# A nanobody against a lipocalin-like protein

How can a binder grip a surface where small polar side chains and exposed backbone lie among aromatic rings and charges of both signs? It must cover the nonpolar patches while replacing the hydrogen bonds that polar groups make with water. That is the problem posed by this site on a lipocalin/cytosolic fatty-acid binding domain-containing protein from the Cyanobacteriota/Melainabacteria group. Every structure and binding effect here is computed, not measured.

Target sequence: MQFGLKTSLTFFAATVCLAMPPMFPVQAQSAVQSVPFVDLKLYTGSWYEIASFETMFQDRDCAGTSATYTLNPDGTIKVWNQCYVPTFNGYRLDRIEGRAWVAEPNSQARLKVSFFGPFEGDYWVLALDENYQYALVGAPNRNYLWVLSRDPVMSESVYQSLLDTARSQGFDVSRLRLTPSREQGLNQGSARANSQVR

Starting nanobody: QVQLQESGGGLVQPGGSLRLSCAASGFVDDIIQMRWYRQAPGEEREFVAFINVDTGTTNYADSVKGRFTISRDNGKNTLYLQMNSLKPEDTAVYFCVADPLESPDSWGQGTQVTVSS

Predicted structure:
Amino acid sequence: MQFGLKTSLTFFAATVCLAMPPMFPVQAQSAVQSVPFVDLKLYTGSWYEIASFETMFQDRDCAGTSATYTLNPDGTIKVWNQCYVPTFNGYRLDRIEGRAWVAEPNSQARLKVSFFGPFEGDYWVLALDENYQYALVGAPNRNYLWVLSRDPVMSESVYQSLLDTARSQGFDVSRLRLTPSREQGLNQGSARANSQVR
Amino acid sequence: QVQLQESGGGLVQPGGSLRLSCAASGFVDDIIQMRWYRQAPGEEREFVAFINVDTGTTNYADSVKGRFTISRDNGKNTLYLQMNSLKPEDTAVYFCVADPLESPDSWGQGTQVTVSS
Repeated sequence: MQFGLKTSLTFFAATVCLAMPPMFPVQAQSAVQSVPFVDLKLYTGSWYEIASFETMFQDRDCAGTSATYTLNPDGTIKVWNQCYVPTFNGYRLDRIEGRAWVAEPNSQARLKVSFFGPFEGDYWVLALDENYQYALVGAPNRNYLWVLSRDPVMSESVYQSLLDTARSQGFDVSRLRLTPSREQGLNQGSARANSQVR
Repeated sequence: QVQLQESGGGLVQPGGSLRLSCAASGFVDDIIQMRWYRQAPGEEREFVAFINVDTGTTNYADSVKGRFTISRDNGKNTLYLQMNSLKPEDTAVYFCVADPLESPDSWGQGTQVTVSS
């Protein structure tokens, strides 16, 4: 978020009547809840991004976005993120290595993640099926959300179930953007090449 | 890049056994885990079994627990799925999957298993 909260919009308000919000009970927003337990040995391997909130550190044209997690001997996790960004000549492979570590040892469902420099992000597993095939991951401030799958294709029913969980946790799911598959992102380049055969 | 070749599929009677193999080649030193999936006609792909390469940790779908055993031959980079007490519901194309350290997973072409009833 850029700084410079420069604007105060209301100079005209000489009106003193009820600037206060309505006096009705404020429903406290519940804190984000992670799953009771994650076995990190089962959580390893490749995960495809099905959808996410847009972030400033990921190219908007990323396709086939994936993360691969490896459990290190010291108990930390190697993170290998990559995506394909279409270009005139094919694609650019964007990739970044990071690390993650458990912030809450009883559940192992709340992790910190770091890629470069002093940046640390929260990585909380909010939903995970019994077979470790689908996951919903977010931050406790609700500004980050990922829908992950072992299969690059996710059924509509599973997707909607994960969105229901995100809604129940107070996330604004209208911010989710579907991540194009690698084929979807790269086929735009192929379609242009094929049309030159005329 | 890891290449995967499944074998061992075929036709078997209910109650029978079958052993699937998946040979991995190419950059196999980077494989951190391997999996089996299956897909019956008109259905979504279904997780079957998982093994971590380094620890040997396994996991199974509920539908196959106690009947199927995933294992690996460390020296040959070959994944196995021993399938016992086969049922008509096990009829599917079975896929081998490998998860490399620093790239997305690789999928095999699949092998057909048919359990006739």

Residues are numbered sequentially along each chain, not by an antibody scheme. Every edit changes the binder, and each trial is compared with the running best, initially the starting nanobody.

## CDR1 and CDR3 against the strands

Trial 1. Binder Ile32, in CDR1, rests against target Thr70. What does I32V do?

Result: The edit is predicted to destabilize the complex, and no reliable binding mode emerges. Valine is one carbon shorter, which may weaken the contact in this setting.

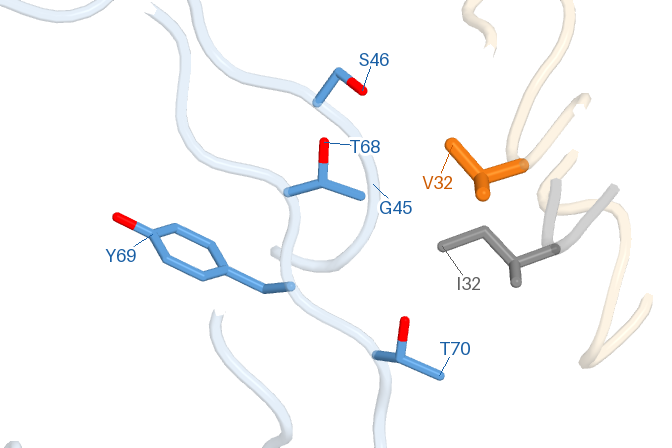
I32V near target Gly45, Thr68 and Thr70, with the old side chain gray, the new one orange and target residues blue. Each close-up shows one of several predicted models, with close polar atoms joined by dashes; some don't hold up in repeat predictions, and the text doesn't count them.

Trial 2. In CDR3, the backbone of Ser103 hydrogen-bonds to target Thr68, while Pro104 lies against target Tyr48 and Gln82. How does S103Y+P104I fare?

Result: The pair is computed to be unfavorable, leaving the binder's placement uncertain. Added bulk or the loss of proline's rigidity could disturb the loop.

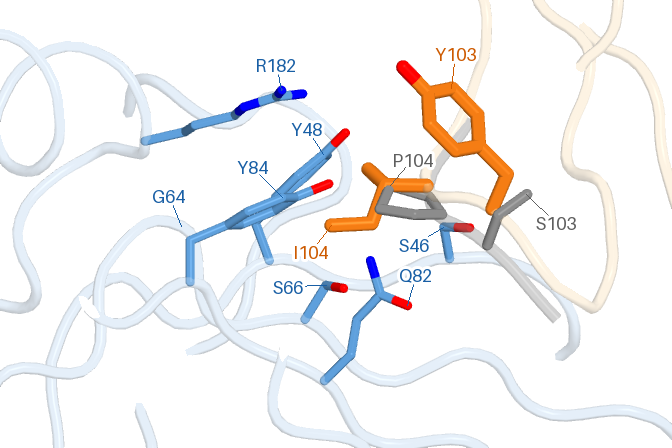
S103Y+P104I overlaid on the earlier pose, near target Tyr48, Ser66 and Gln82.

Trial 3. Binder Asp99 touches target Gly45 and hydrogen-bonds to the backbone and side chain of Ser46. Binder Glu102 contacts target Trp80 and forms a salt bridge with Lys78, but sits near Glu97. What follows from D99K+E102Q?

Result: A weaker binder is expected, with no dependable pose. Both carboxylates disappear, and either loss could matter.

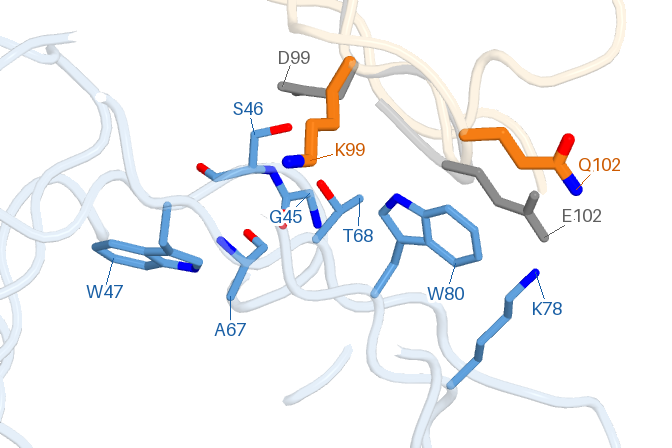
D99K+E102Q overlaid on the earlier pose, near target Ser46, Lys78 and Trp80.

## CDR2 and CDR3 across the site

Trial 4. Asn59, in CDR2, leans on target Leu42, and binder Pro100 only grazes target Thr68. What is the effect of N59F+P100R?

Result: Together they are predicted to destabilize the complex, which cannot be modelled with confidence. Phenylalanine might crowd the site, or CDR3 might need its proline to hold its shape.

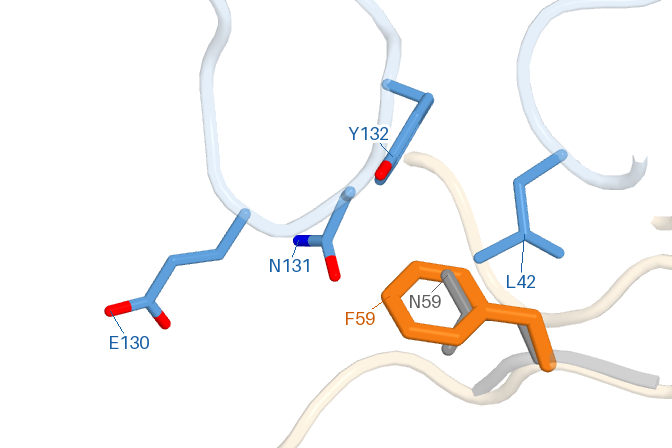
N59F overlaid on the earlier pose, near target Leu42, Asn131 and Tyr132.

Trial 5. Binder Asn52 makes glancing contact with target Lys41 and Thr44, and binder Asp99 hydrogen-bonds to target Ser46. What happens with N52S+D99N?

Result: This variant is computed to be unfavorable and finds no convincing fit. Asparagine keeps aspartate's shape but trades an acceptor oxygen for a donor group, which may suit Ser46 poorly. The shortening at position 52 could also contribute.

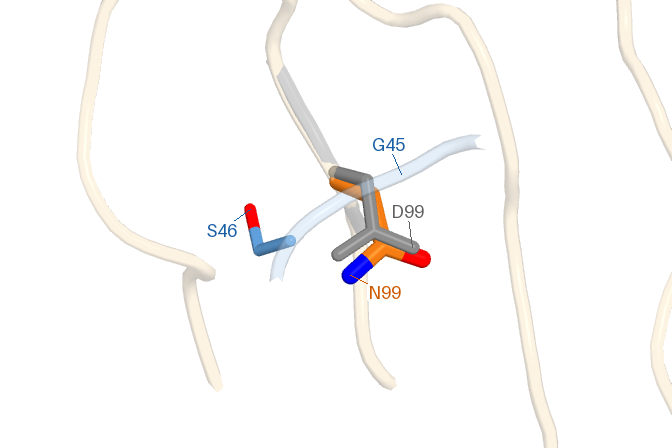
D99N overlaid on the earlier pose, near target Gly45 and Ser46.

Trial 6. Binder Thr57 sits against target Lys41, and binder Glu102 pairs with target Lys78. How does T57R+E102N compare?

Result: The expectation is a weaker binder, its orientation unresolved. One edit brings positive charge toward a lysine and the other removes a salt bridge, so both are plausible causes.

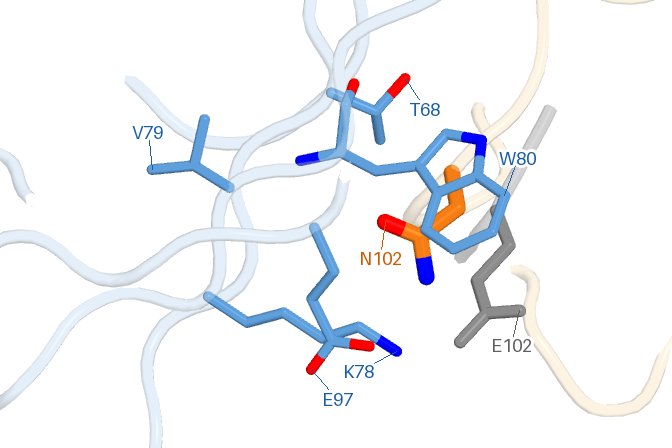
E102N overlaid on the earlier pose, near target Lys78, Trp80 and Glu97.

Trial 7. What does T57E do to the spot where binder Thr57 meets target Lys41?

Result: It is predicted to destabilize the complex, and no trustworthy pose supports a new salt bridge. Since variants with either charge fare poorly, a compact neutral side chain may fit best.

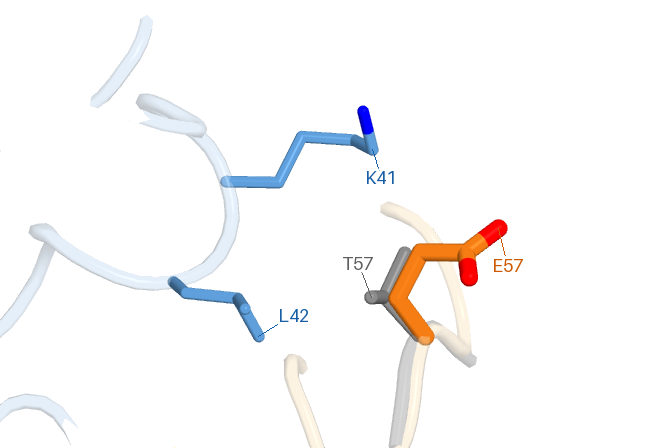
T57E overlaid on the earlier pose, near target Lys41 and Leu42.

Trial 8. Binder Asp99 lies against target Gly45 and Ser46. What comes of D99Y?

Result: Tyrosine is computed to be unfavorable, with no settled binding mode. Together with the lysine and asparagine variants, this suggests that a small carboxylate suits the backbone of target Ser46.

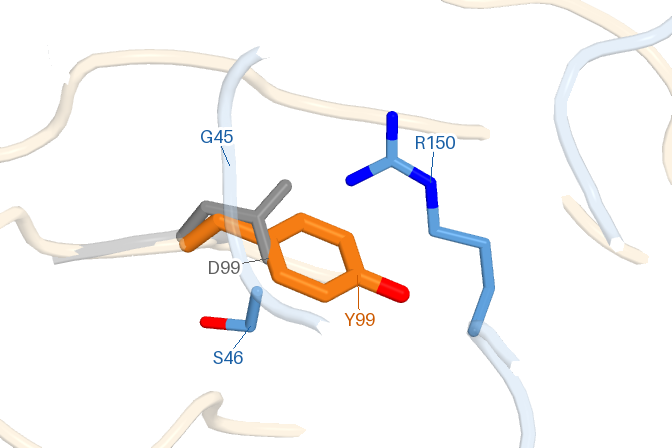
D99Y overlaid on the earlier pose, near target Gly45, Ser46 and Arg150.

Trial 9. Binder Glu102 touches target Lys78 and Trp80, close to the like charge of Glu97. What does E102I change?

Result: The variant is expected to be a weaker binder and cannot be placed reliably. Like glutamine and asparagine, isoleucine gives up the salt bridge to target Lys78, which apparently outweighs any repulsion from Glu97. The starting nanobody remains the running best.

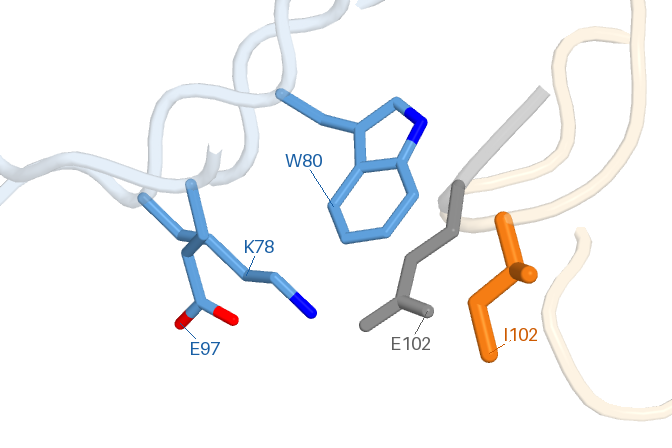
E102I overlaid on the earlier pose, near target Lys78, Trp80 and Glu97.

## Around target residues 41 to 48

Trial 10. Binder Asp105 packs against target Ser46 and Tyr48, hydrogen-bonding to Ser46 through its backbone and also to Tyr48. How does D105P fare?

Result: Proline is predicted to stabilize the complex greatly, and it joins the running best. It keeps the packing without those hydrogen bonds. Binder Asn52 and Asn59 gain bonds to the backbone of target Lys41 and Asn131, respectively, while binder Gln33 and Asp99 lose their bonds to the side chains of target Thr44 and Ser46. The ring probably stiffens CDR3 and spares the cost of stripping water from a charge.

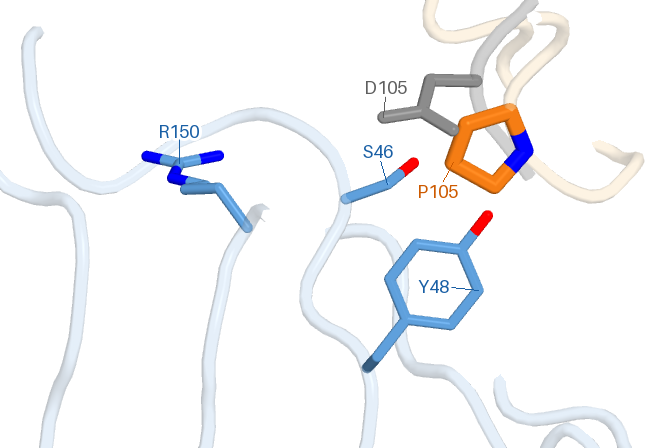
D105P near target Ser46, Tyr48 and Arg150.

Trial 11. Binder Gln33 hydrogen-bonds to the backbone of target Thr44. What is the effect of Q33K?

Result: A much weaker binder is expected, and the pose becomes uncertain. A positive charge may be unwelcome in a partly covered spot near target Lys41 and Arg150.

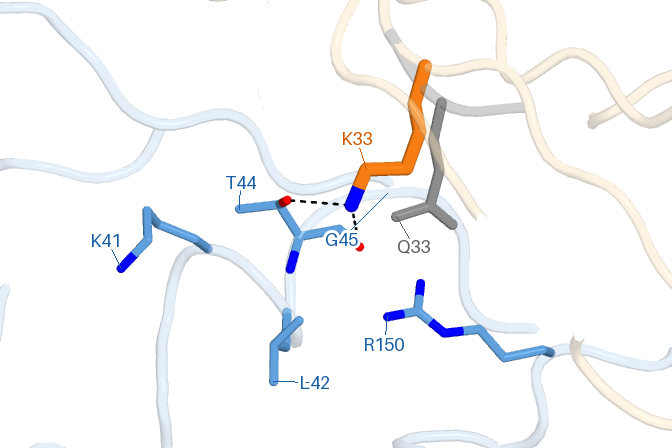
Q33K near target Lys41, Thr44, Gly45 and Arg150.

Trial 12. Binder Thr58 just brushes target Leu42. What does T58R do?

Result: Predicted stability is essentially unchanged, and the edit is not kept. Arginine makes the same marginal contact, probably remaining mostly in solvent.

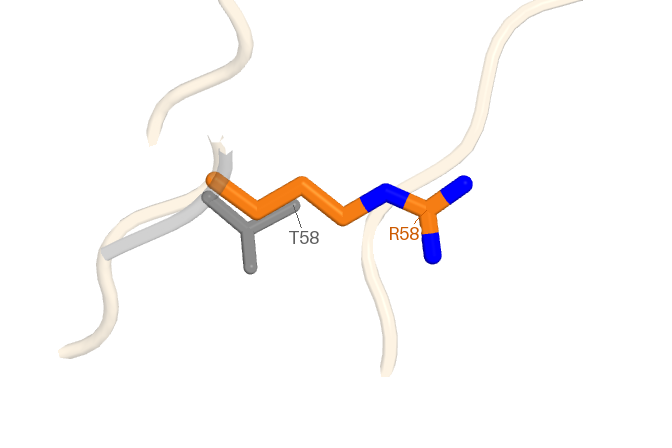
T58R, with no target residue close enough to be drawn.

Trial 13. What happens when Q33M replaces binder Gln33, the partner of the target Thr44 backbone?

Result: Methionine is computed to be highly favorable and is carried forward. It lies across target Thr44 and Gly45. Packing also appears between binder Ile32 and target Gly45, binder Phe50 and target Tyr132, and binder Thr57 and target Leu42, although binder Asn52 loses its bond to target Lys41. Glycine leaves a shallow surface that a flexible nonpolar chain can cover, apparently to better effect than glutamine or lysine.

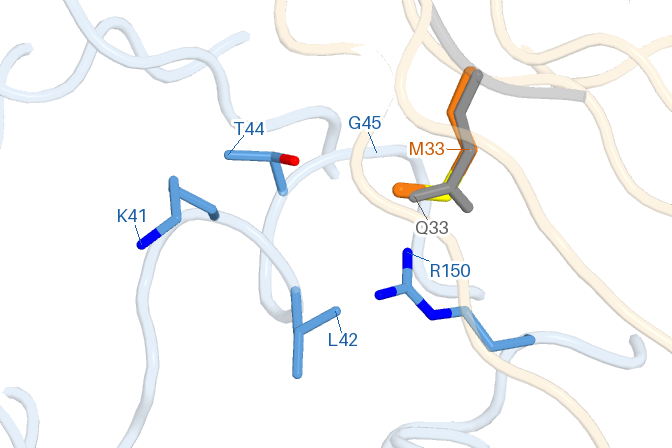
Q33M near target Leu42, Thr44 and Gly45.

## The strand face from Thr68 to Leu93

Trial 14. Binder Ile32 now touches target Gly45, Thr68 and Thr70, and binder Leu101 touches target Thr70, Lys78 and Trp80. How does I32V+L101E compare?

Result: The pair is predicted to stabilize the complex, and both edits enter the running best. Val32 keeps target Gly45 and Thr70, while Glu101 gives up target Trp80 and forms a salt bridge with Lys78. Binder Asn52 regains its bond to target Lys41, binder Tyr60 gains a backbone bond to target Asn131, and binder Glu102 loses one to target Arg95. The salt bridge is a plausible cause, since I32V alone was computed to be unfavorable. That was in a different background, however, so neither edit can take the credit.

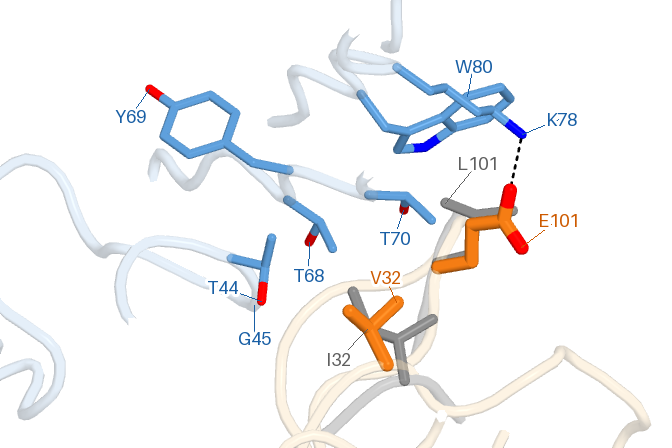
I32V+L101E near target Gly45, Thr70, Lys78 and Trp80.

Trial 15. Binder Asp99 still hydrogen-bonds to the backbone of target Ser46, and the backbone of binder Ser103 now bonds to target Gln82. What follows from D99Y+S103N?

Result: The edits are predicted to destabilize the complex severely, leaving no credible pose. This fits the earlier variants at position 99, though Asn103 may add a cost of its own.

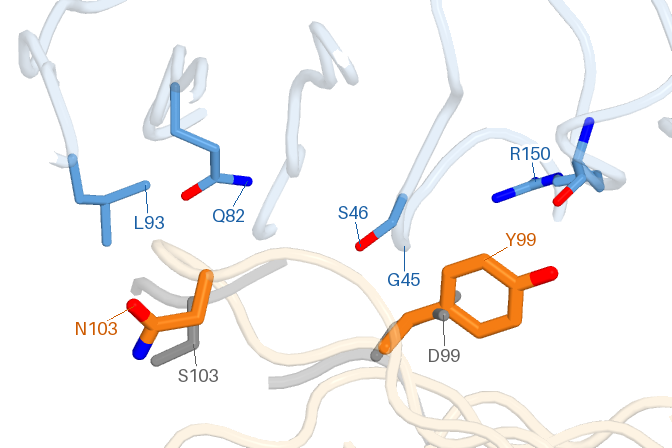
D99Y+S103N overlaid on the earlier pose, near target Gly45, Ser46 and Gln82.

Trial 16. Binder Pro104 rests on target Gln82, Tyr84 and Leu93. What does P104T do?

Result: The edit is computed to be roughly neutral and is not retained. Threonine touches only Gln82 of that patch. The backbone bond of binder Ser103 shifts to target Thr68, and binder Glu102 loses its bond to target Trp80. The contacts do not explain why these losses cost so little.

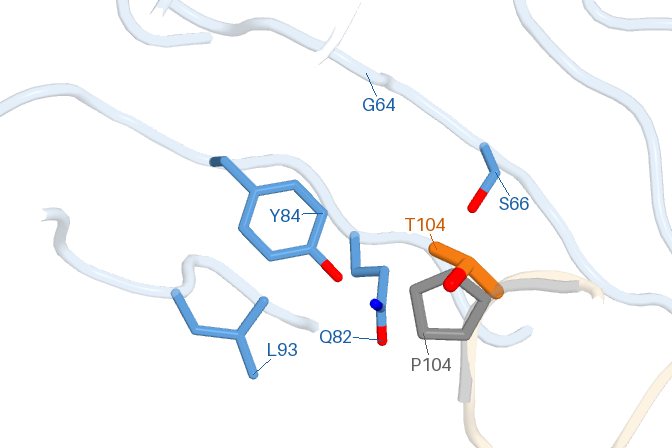
P104T near target Gln82, Tyr84 and Leu93.

## The whole interface

The best design carries I32V+Q33M+L101E+D105P. It has a confidently modelled interface and is expected to be a much stronger binder than the start.

Final nanobody: QVQLQESGGGLVQPGGSLRLSCAASGFVDDIVMMRWYRQAPGEEREFVAFINVDTGTTNYADSVKGRFTISRDNGKNTLYLQMNSLKPEDTAVYFCVADPEESPPSWGQGTQVTVSS

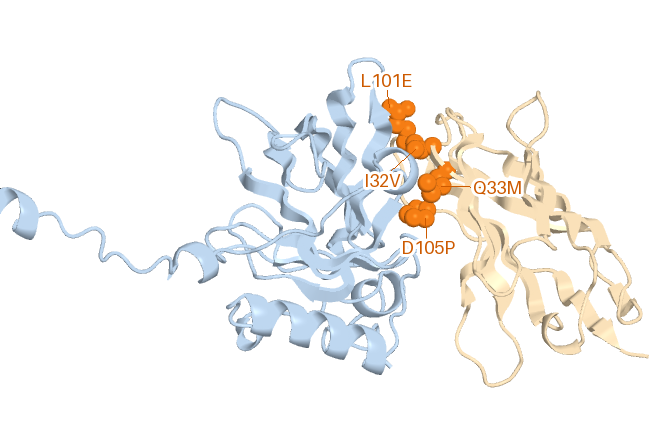
The final complex, with the target pale blue, the binder pale orange and side chains that differ from the start as orange spheres.

The predictions favor nonpolar cover over target residues 44 to 48: methionine at binder position 33 on Thr44 and Gly45, and proline at 105 on Ser46 and Tyr48. They also favor aspartate at binder position 99 facing the Ser46 backbone, and glutamate at 102 beside target Lys78, which accepts another glutamate from 101. Valine at 32 belongs to this combination but has no demonstrated benefit alone.

In the model, binder Phe50, Asn52, Thr57 and Asn59 support these anchors across target Lys41, Leu42, Asn131 and Tyr132. The framework contributes too, with Tyr37 and Phe47 on target Gln133 and Arg45 paired with target Asp151, though no trial tests these. Arginine at binder position 58 and threonine at 104 appear tolerated.

The predictions argue against removing the acids at binder positions 99 and 102, placing lysine at 33, or putting a long charged side chain at 57. Enlarging Ser103 or Asn59, or replacing Pro100, also looks risky, but that evidence comes only from paired edits.